User: The target is protein-tyrosine-phosphatase from Microbacteriaceae. Target sequence: MTARILIVCTGNICRSPLGEQLLRENLRNAGIDAVVTSAGTHAMTGSAMTPEAAALSTQYGASNTEHVARQLTEKLIADADLVLAATRDHRRDVVTLLPKATRYTFTLNQFARLVAPAKAEDFAADTSRADAQTGLDFPAFVASVASTRGLHPSPNPPTLDDVEDPYRQPAAVYDRAAAAINASVTTITAALIAAGA
The binder is a minibinder of 81 residues. Starting sequence: GSNMTPEELEAYRAAHRELIRGVRKGKYTKTSELEAVIKALEKAVKDDKEADDDTLFALHDGMEKARERIAENKRRAAEAQ

Backbone model:
Amino acid sequence: MTARILIVCTGNICRSPLGEQLLRENLRNAGIDAVVTSAGTHAMTGSAMTPEAAALSTQYGASNTEHVARQLTEKLIADADLVLAATRDHRRDVVTLLPKATRYTFTLNQFARLVAPAKAEDFAADTSRADAQTGLDFPAFVASVASTRGLHPSPNPPTLDDVEDPYRQPAAVYDRAAAAINASVTTITAALIAAGA
Amino acid sequence: GSNMTPEELEAYRAAHRELIRGVRKGKYTKTSELEAVIKALEKAVKDDKEADDDTLFALHDGMEKARERIAENKRRAAEAQ
Repeated sequence: MTARILIVCTGNICRSPLGEQLLRENLRNAGIDAVVTSAGTHAMTGSAMTPEAAALSTQYGASNTEHVARQLTEKLIADADLVLAATRDHRRDVVTLLPKATRYTFTLNQFARLVAPAKAEDFAADTSRADAQTGLDFPAFVASVASTRGLHPSPNPPTLDDVEDPYRQPAAVYDRAAAAINASVTTITAALIAAGA
Repeated sequence: GSNMTPEELEAYRAAHRELIRGVRKGKYTKTSELEAVIKALEKAVKDDKEADDDTLFALHDGMEKARERIAENKRRAAEAQ
């Protein structure tokens, strides 16, 4: 079963294409069958990644492919099994566009936090049935992660669930955003390996 | 709005998280128990004006799961007849 993952930010030129390329490469290296794409809530349609984001993609080991920014649509959300937004505001925008997506839409940092090993016991009972039968049922895995949402205290400050916007910011902001994206992507990939993807 | 202290609000939220966990783990099996849980969670949505998106998600998810169990109880009762 092919996992369909959509990553969302504002312009689709920095955070979401970087997340797309890093997650795609991590899942490919793990042998996980996935289609990873990205879009923007207010996209700079037709634009390439910023040079800074493209350089960071290469630095973290991803194939820097030609990226073309595109506008987020209801259809893109509906076609995804998992939507990973750069920020809580982007998560809200996705759910506003397609309310039924609330059950498979998270921030990138939030999803990583929810699937991290310290949280594994909270959803292990729900995911063990998928592992025992036919390998990972990705939509069922996502649903089980969703069932843990809000059952632990939210991060303090809540902005820990947001990836900083590096657009037109110094290199240090780009570096922090990329490091956060890479850390979350690494955690998510490890969780999918452990679940038998 | 609510005039709860921060400590009272935290305890209120924790109590509702406990109800939600109970529904998920099958603690509540009778329709009357599940209806009482749904009412408590509905009241929480109304009362907690400052609830974040994750708190609201959990409250609504808990209600949905409780309703699914009530539907299961009705199906089992119908099959027994």
Structures and binding outcomes here are all computed, not measured, so experiments could tell a different story. Tell me whether the Asp61Asn variant gains or loses affinity for the target.

Expert: Neither; predicted affinity is about unchanged, so the starting design remains the incumbent, the best design so far. Asp61 sits on the binder's third helix and forms a salt bridge, a pairing of opposite charges, with the target's Arg103. Asn61 has no charge and only grazes Arg103 and Ser147. The binder's Asp53 also loses its salt bridge to the target's Arg91. In partial compensation, perhaps, the binder's Lys65 no longer sits close to the like-charged Arg103, and its Arg24 now packs against Leu151.

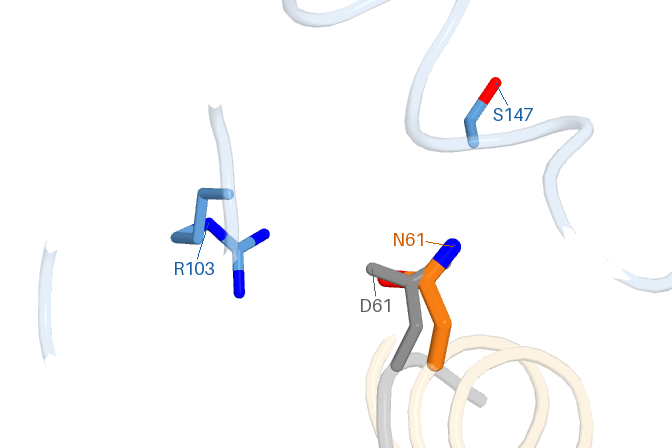
Asp61Asn, with the old side chain in gray, the new one in orange, and the target's Arg103 and Ser147 in blue. Dashes in these pictures mark polar contacts in a single prediction; some don't hold up in repeat predictions, and the text doesn't count them.

User: Describe the change in predicted affinity resulting from Arg17Phe, Phe57Tyr and Lys65Arg together.

Expert: Predicted affinity falls steeply, and the incumbent stays. In the incumbent, Arg17 on the first helix packs against the target's Leu151. Phe57, on the third helix, lies against Thr102, Arg103, Ala146 and Arg149, while Lys65 sits near Arg103, positive facing positive. The model finds no reliable placement for the variant, so there are no new contacts to read. Lys65Arg keeps the positive charge near Arg103, so it offers no obvious relief, but with three mutations at once the loss can't be pinned on any of them.

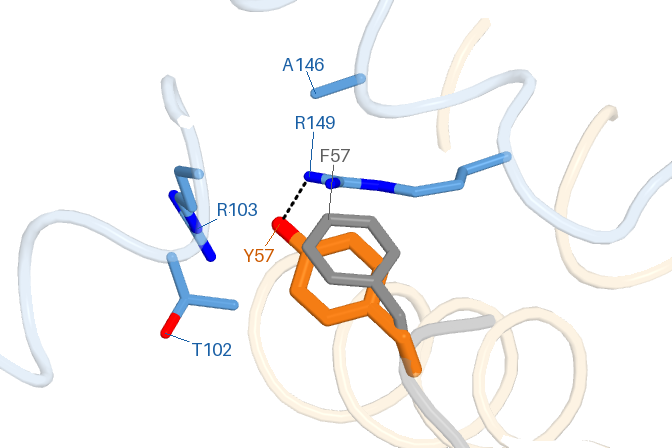
Phe57Tyr beside the target's Thr102, Arg103, Ala146 and Arg149.

User: Does combining Arg17Glu with Arg24Asn cost us anything in binding to the target?

Expert: Yes, much of the binding is predicted to be lost, and the incumbent is kept. Both residues are on the first helix. Arg17 packs against the target's Leu151; Arg24 hydrogen-bonds to the backbone of Asp122 and forms a salt bridge with Asp126. Asn24 is shorter and uncharged, so it can't replace that salt bridge, which may be part of the problem. Glu17 also reverses a charge, and the pair was not separated. The variant's predicted pose is too uncertain to show what either new residue does.

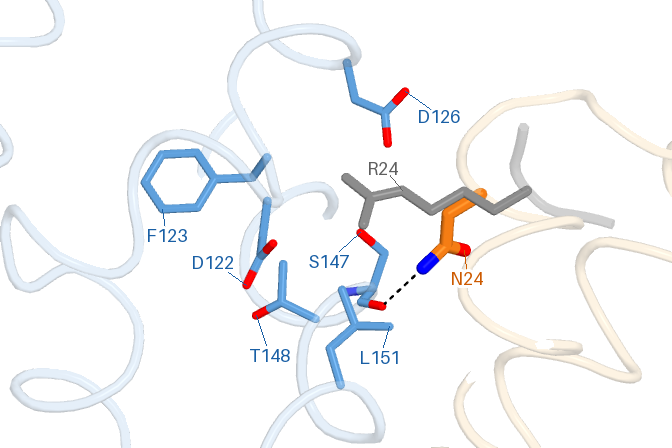
Arg24Asn near the target's Asp122, Phe123, Asp126, Ser147, Thr148 and Leu151.

User: Does the pair Arg17His and Ile20Met impair binding of this binder to the target?

Expert: Yes, predicted binding is badly impaired, and the incumbent holds its place. Arg17 and Ile20 are close together on the first helix, and both pack against the target's Leu151. The pair therefore changes two neighbors on the same patch at once. Met20 is still hydrophobic, so lost greasy character doesn't readily explain the drop. No trustworthy pose emerges, and the contacts can't say which change matters more.

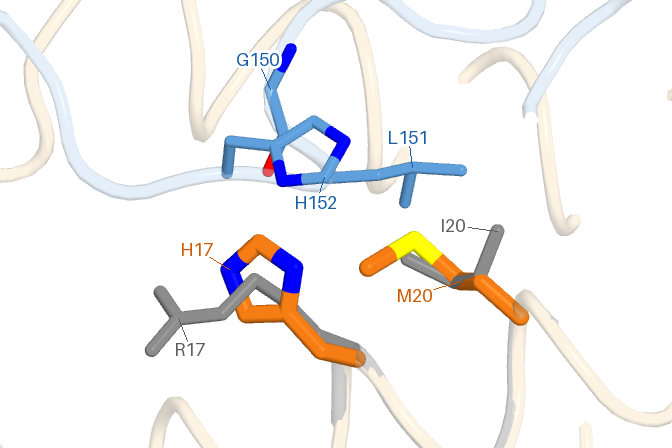
Arg17His and Ile20Met laid onto the earlier design's pose, with the target's Gly150, Leu151 and His152.

User: Tell me whether the Phe57Met variant gains or loses affinity for the target.

Expert: It loses a great deal of predicted affinity, so the incumbent stands. This mutation is alone, which makes it more telling. Phe57 is the third-helix residue packed against the target's Thr102, Arg103, Ala146 and Arg149. Met is also hydrophobic but has no aromatic ring, so the likely inference is that greasiness alone is not enough here and the flat, rigid ring matters. The model can't settle the variant on the target, so the replacement contacts remain unknown.

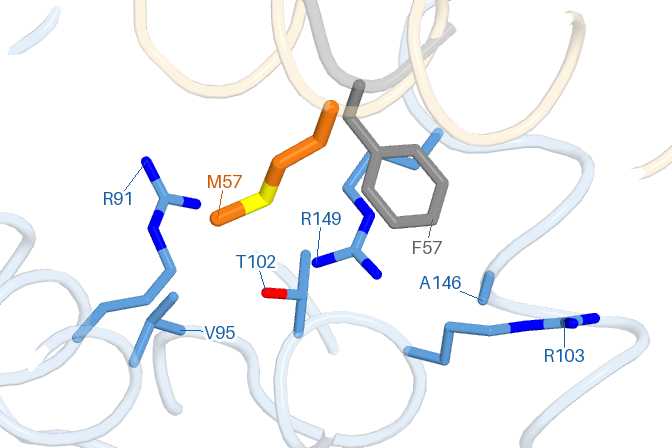
Phe57Met among the target's Arg91, Val95, Thr102, Arg103, Ala146 and Arg149.

User: Describe the change in predicted affinity resulting from Asp61Phe.

Expert: Predicted affinity holds about steady, and the incumbent is unchanged. Asp61's salt bridge with the target's Arg103 disappears, and Phe61 packs against Ser147 instead. Elsewhere, the binder's Arg24 gains a hydrogen bond to the backbone of Ser147 and packing on Leu151, while Lys65 moves out of its close approach to Arg103. These gains may offset the lost charge pairing. Like the Asn variant, this one suggests that the negative charge at 61 is not essential.

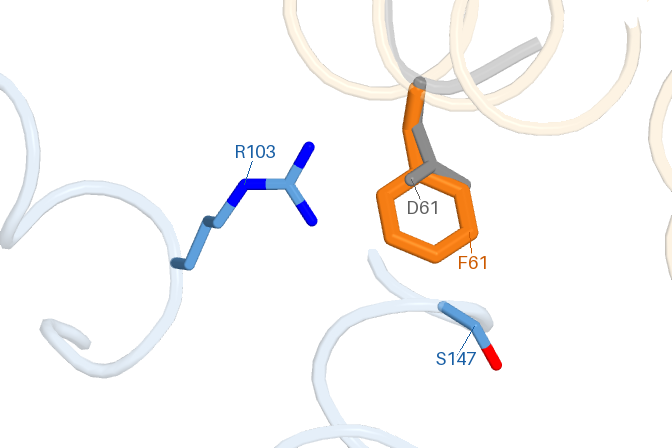
Asp61Phe with the target's Arg103 and Ser147.

User: Does the combination of Asp53Arg, Asp54Glu and Lys65Ser cost us anything in binding to the target?

Expert: Yes, a large loss is predicted, and the incumbent stays. At the start of the third helix, Asp53 forms salt bridges with the target's Arg91 and Arg92. Asp54 does the same with Arg91 and Arg149, hydrogen-bonds to Gln110 and packs on Arg149, despite lying near the like-charged Asp161. Arg53 would put a positive charge where the target is already positive, a plausible source of repulsion. Still, three mutations came together, and no dependable pose shows their new contacts.

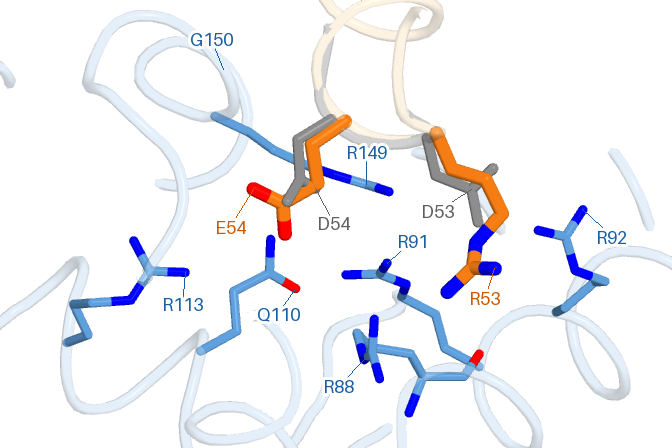
Asp53Arg and Asp54Glu laid onto the earlier design's pose, near the target's Arg88, Arg91, Arg92, Gln110, Arg113, Arg149 and Gly150.

User: Does the set Arg21Met, Arg24Gln and Asp47Thr impair binding of this binder to the target?

Expert: No, it improves predicted binding, and this variant becomes the incumbent, carrying all three mutations forward. Arg21 had hydrogen-bonded to the backbone of the target's Leu151 and packed on it; Met21 touches it only lightly. Arg24 gives up its links to Asp122 and Asp126, and Gln24 hydrogen-bonds to the backbone of Ser147 instead. Position 47, on the second helix, has no steady target contact before or after. On paper more contacts are lost than gained, so they don't explain the improvement, nor can it be assigned to one mutation.

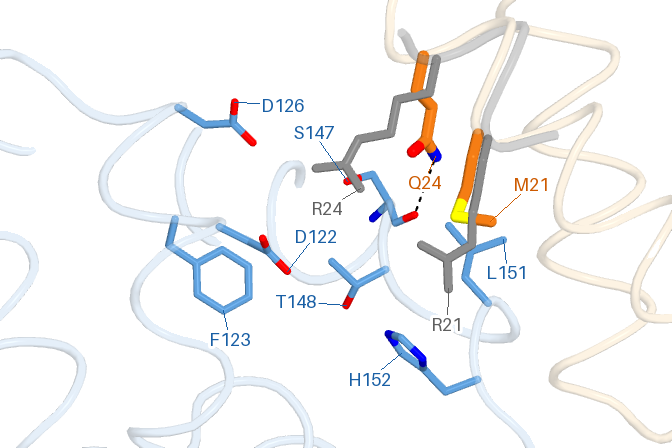
Arg24Gln and Arg21Met near the target's Asp122, Phe123, Asp126, Ser147, Thr148, Leu151 and His152.

User: Tell me whether the Ala58Leu variant gains or loses affinity for the target.

Expert: It loses affinity heavily in the prediction, so the incumbent remains. Ala58, on the third helix, packs its small side chain against the target's Gly150. Leu is considerably bulkier, and the likely trouble is that there is no room for it at this close contact. The mutation was made alone, so the loss belongs to it, though the variant has no clear pose in which to see a clash.

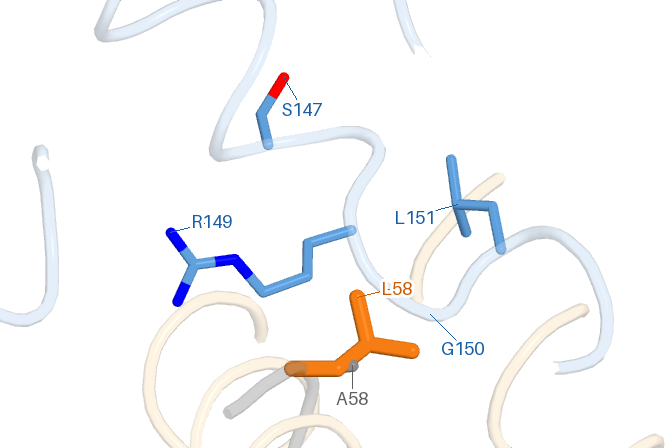
Ala58Leu near the target's Ser147, Arg149, Gly150 and Leu151.

User: Describe the change in predicted affinity resulting from Arg17Trp, Asp54Glu and Phe57Leu together.

Expert: Predicted affinity drops sharply, and the incumbent is kept. The three mutations touch Arg17's packing on the target's Leu151, Asp54's network with Arg91, Gln110 and Arg149, and Phe57's packing on Thr102, Arg103, Ala146 and Arg149. Leu57 is hydrophobic but not aromatic, like the Met that failed there alone, so it may well contribute. The other two can't be cleared or blamed, as the model offers no firm pose.

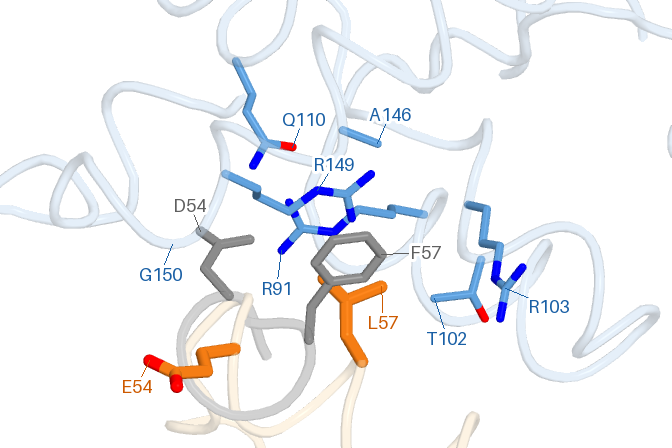
Asp54Glu and Phe57Leu near the target's Arg91, Thr102, Arg103, Gln110, Ala146, Arg149 and Gly150.

User: Does Asp61Asn, now tried on the new incumbent, cost us anything in binding to the target?

Expert: No, predicted binding improves, and Asp61Asn joins the incumbent. The same mutation made little difference on the starting design, where Asn61 only grazed the target's Arg103. Here it hydrogen-bonds to Arg103, replacing Asp61's salt bridge, and the binder's Lys65 no longer crowds that arginine. The new hydrogen bond may be what differs, which would make the value of Asn61 depend on the mutations around it.

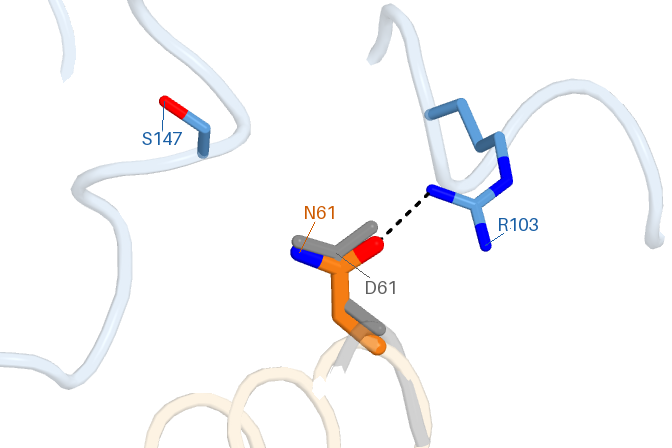
Asp61Asn in the updated design, with the target's Arg103 and Ser147.

User: Does Asp53Glu impair binding of this binder to the target?

Expert: No; predicted binding is left essentially intact, without a gain, so the incumbent keeps Asp53. Glu53 forms the same salt bridges with the target's Arg91 and Arg92. Asp and Glu carry the same negative charge and differ by a little length, which this spot seems to tolerate.

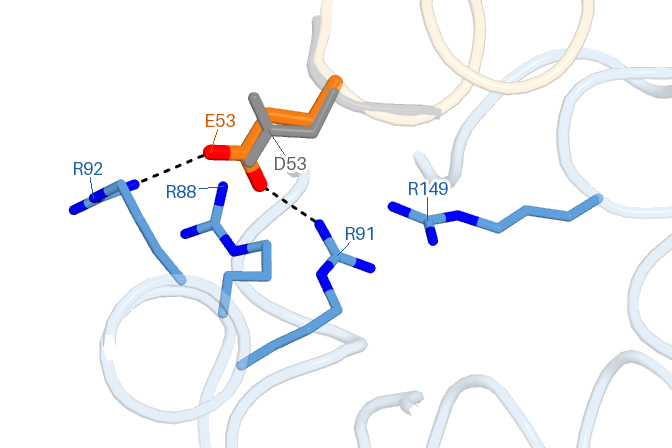
Asp53Glu beside the target's Arg88, Arg91, Arg92 and Arg149.

User: Tell me whether the variant with both Asp53Glu and Ala71Glu gains or loses affinity for the target.

Expert: Neither; predicted affinity is about the same, and the incumbent stays. Glu53 again keeps the salt bridges to the target's Arg91 and Arg92. Position 71, farther along the third helix, has no steady target contact as Ala or as Glu. That fits the flat result.

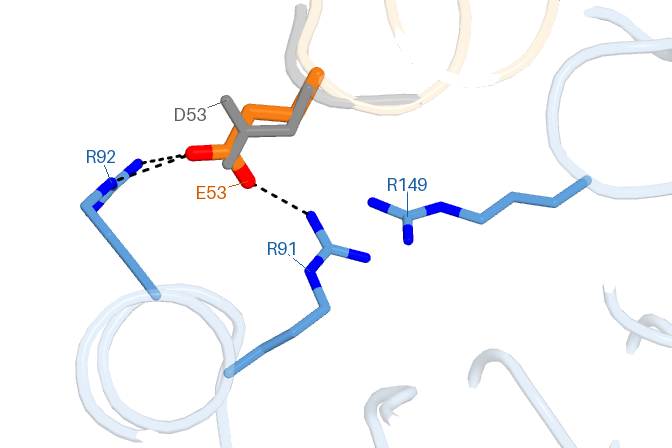
Asp53Glu from the paired variant, with the target's Arg91, Arg92 and Arg149.

User: Describe the change in predicted affinity resulting from Glu64Asp.

Expert: Predicted affinity holds about steady, so the incumbent keeps Glu64. On the third helix, Glu64 forms a salt bridge with the target's Arg103, and the shorter Asp64 keeps it. The binder's Arg17 also picks up packing on His152, but that brings no clear overall benefit. Preserving the negative charge is the simplest reason for the small effect.

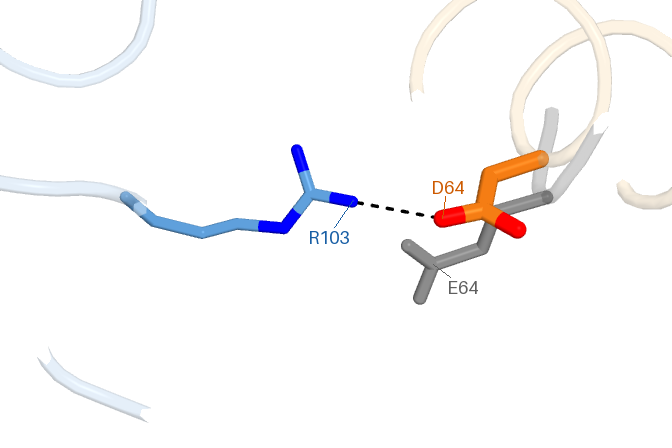
Glu64Asp facing the target's Arg103.

User: Does pairing Thr55Tyr with Ala71Glu cost us anything in binding to the target?

Expert: No, it gains predicted binding, and both mutations enter the incumbent. Thr55, on the third helix, has no steady target contact, and Tyr55 makes only a faint one with Gly150. The binder's Arg17 gains a hydrogen bond to the backbone of that same glycine, while Glu71 still touches nothing steadily. Since Ala71Glu added nothing noticeable alongside Asp53Glu, Thr55Tyr is the likelier contributor, but it was never tested alone.

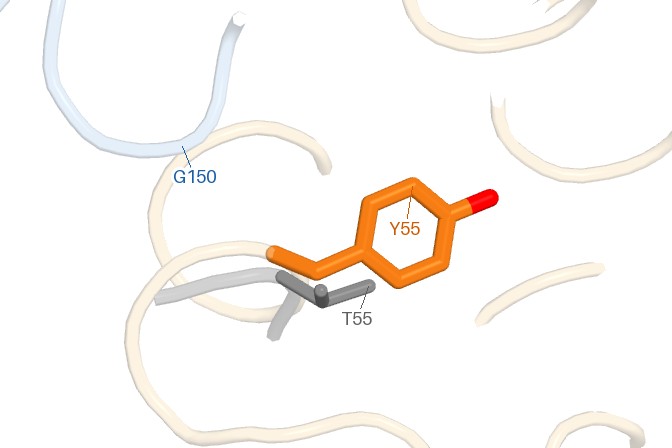
Thr55Tyr near the target's Gly150.

User: Does the triple mutation Asp53Glu, Asp54Glu and Phe57Asp impair binding of this binder to the target?

Expert: Yes, predicted binding is severely impaired, and the incumbent stays. Glu53 loses the salt bridges with the target's Arg91 and Arg92 that it kept in earlier variants. Glu54 retains the hydrogen bond to Gln110 and packing on Arg149, but trades its salt bridges with Arg91 and Arg149 for one with Arg113. Asp57 loses Phe57's packing on Thr102, Ala146 and Arg149. A small charged side chain is a poor stand-in for a hydrophobic ring, so Phe57Asp is a likely contributor, though not an isolated one.

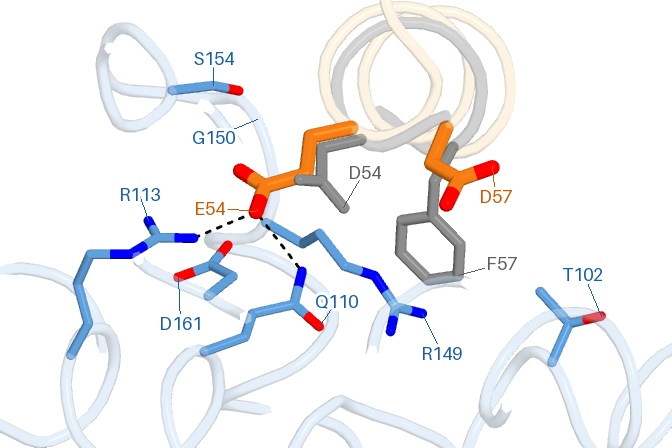
Asp54Glu and Phe57Asp near the target's Thr102, Gln110, Arg113, Arg149, Gly150, Ser154 and Asp161.

User: Tell me whether the Ala58Gln variant gains or loses affinity for the target.

Expert: It loses affinity by a wide margin in the prediction, leaving the incumbent in place. Ala58 packs on the target's Gly150, and Gln, like the Leu tried earlier, is much larger. One is polar and the other hydrophobic, so size is the likelier common fault. Again, the model gives no settled pose to confirm it.

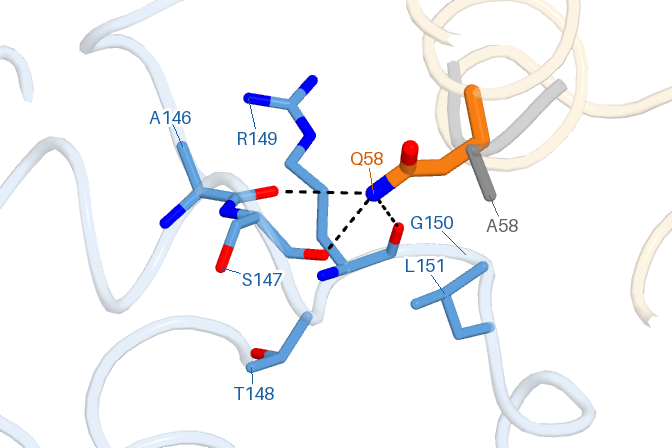
Ala58Gln near the target's Ala146, Ser147, Thr148, Arg149, Gly150 and Leu151.

User: Describe the change in predicted affinity resulting from Lys25Ile, Asp54Thr and Glu64Lys together.

Expert: Predicted affinity falls dramatically, and the incumbent is retained. Lys25, on the first helix, has no steady target contact. Asp54 holds its salt bridges to the target's Arg91 and Arg149 and its hydrogen bond to Gln110, whereas Glu64 now only brushes Arg103. Thr54 removes a negative charge and Lys64 adds a positive one, both unfavorable changes beside arginines. That is a reasonable suspicion, not a proven cause, because the mutations were combined and the pose is unreliable.

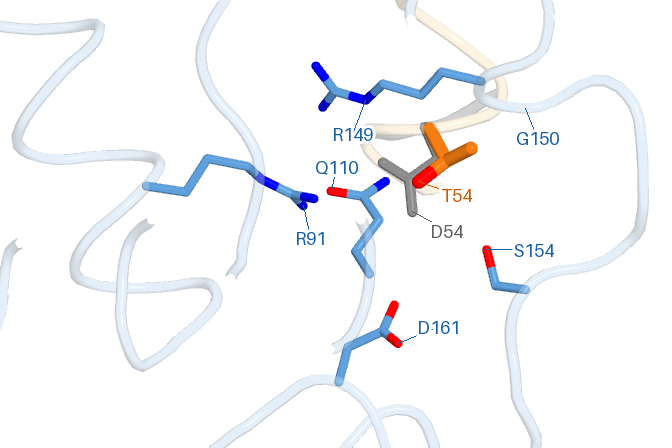
Asp54Thr laid onto the earlier design's pose, near the target's Arg91, Gln110, Arg149, Gly150, Ser154 and Asp161.

User: Which design is best overall, and how does it compare with the start?

Expert: The best is the variant that brought in Thr55Tyr and Ala71Glu, on top of Arg21Met, Arg24Gln, Asp47Thr and Asp61Asn. It is predicted to bind far better than the starting design. Final sequence: GSNMTPEELEAYRAAHRELIMGVQKGKYTKTSELEAVIKALEKAVKTDKEADDDYLFALHNGMEKARERIEENKRRAAEAQ

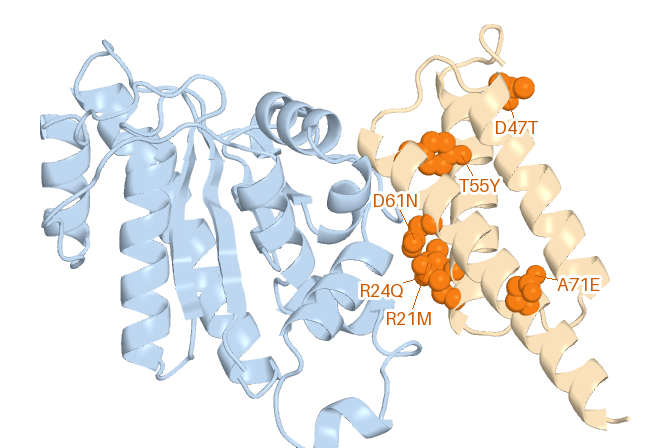
The whole final complex, with the target in pale blue, the binder in pale orange and the side chains that differ from the start as orange spheres.

User: So what does this target want from a binder?

Expert: The predictions favor two helices doing different jobs. On the third, Asp53 and Asp54 offer negative charge to the target's Arg91, Arg92 and Arg149. Glu is tolerated at 53, but at 54 every replacement came in a failed combination, so keeping Asp there is prudent rather than proven. Position 57 favors Phe: Met failed alone, and Tyr, Leu and Asp failed in company. Position 58 favors a small residue against Gly150, since both Leu and Gln failed alone. Asn suits 61 in the improved design, and at 64 a negative charge of either length is accepted.

On the first helix, Arg17 reaches Gly150, Leu151, His152 and Pro153, while Ile20 and Met21 pack on Leu151 and Gln24 hydrogen-bonds to the backbone of Ser147. Replacing Arg17 always accompanied a large predicted loss, but never as a single mutation. In the loop before the third helix, Asp52 hydrogen-bonds to Ser154 and was never varied.

What the predictions favor avoiding, then, is bulk at 58 and loss of the aromatic ring at 57. More tentatively, avoid positive charge facing the target's arginines.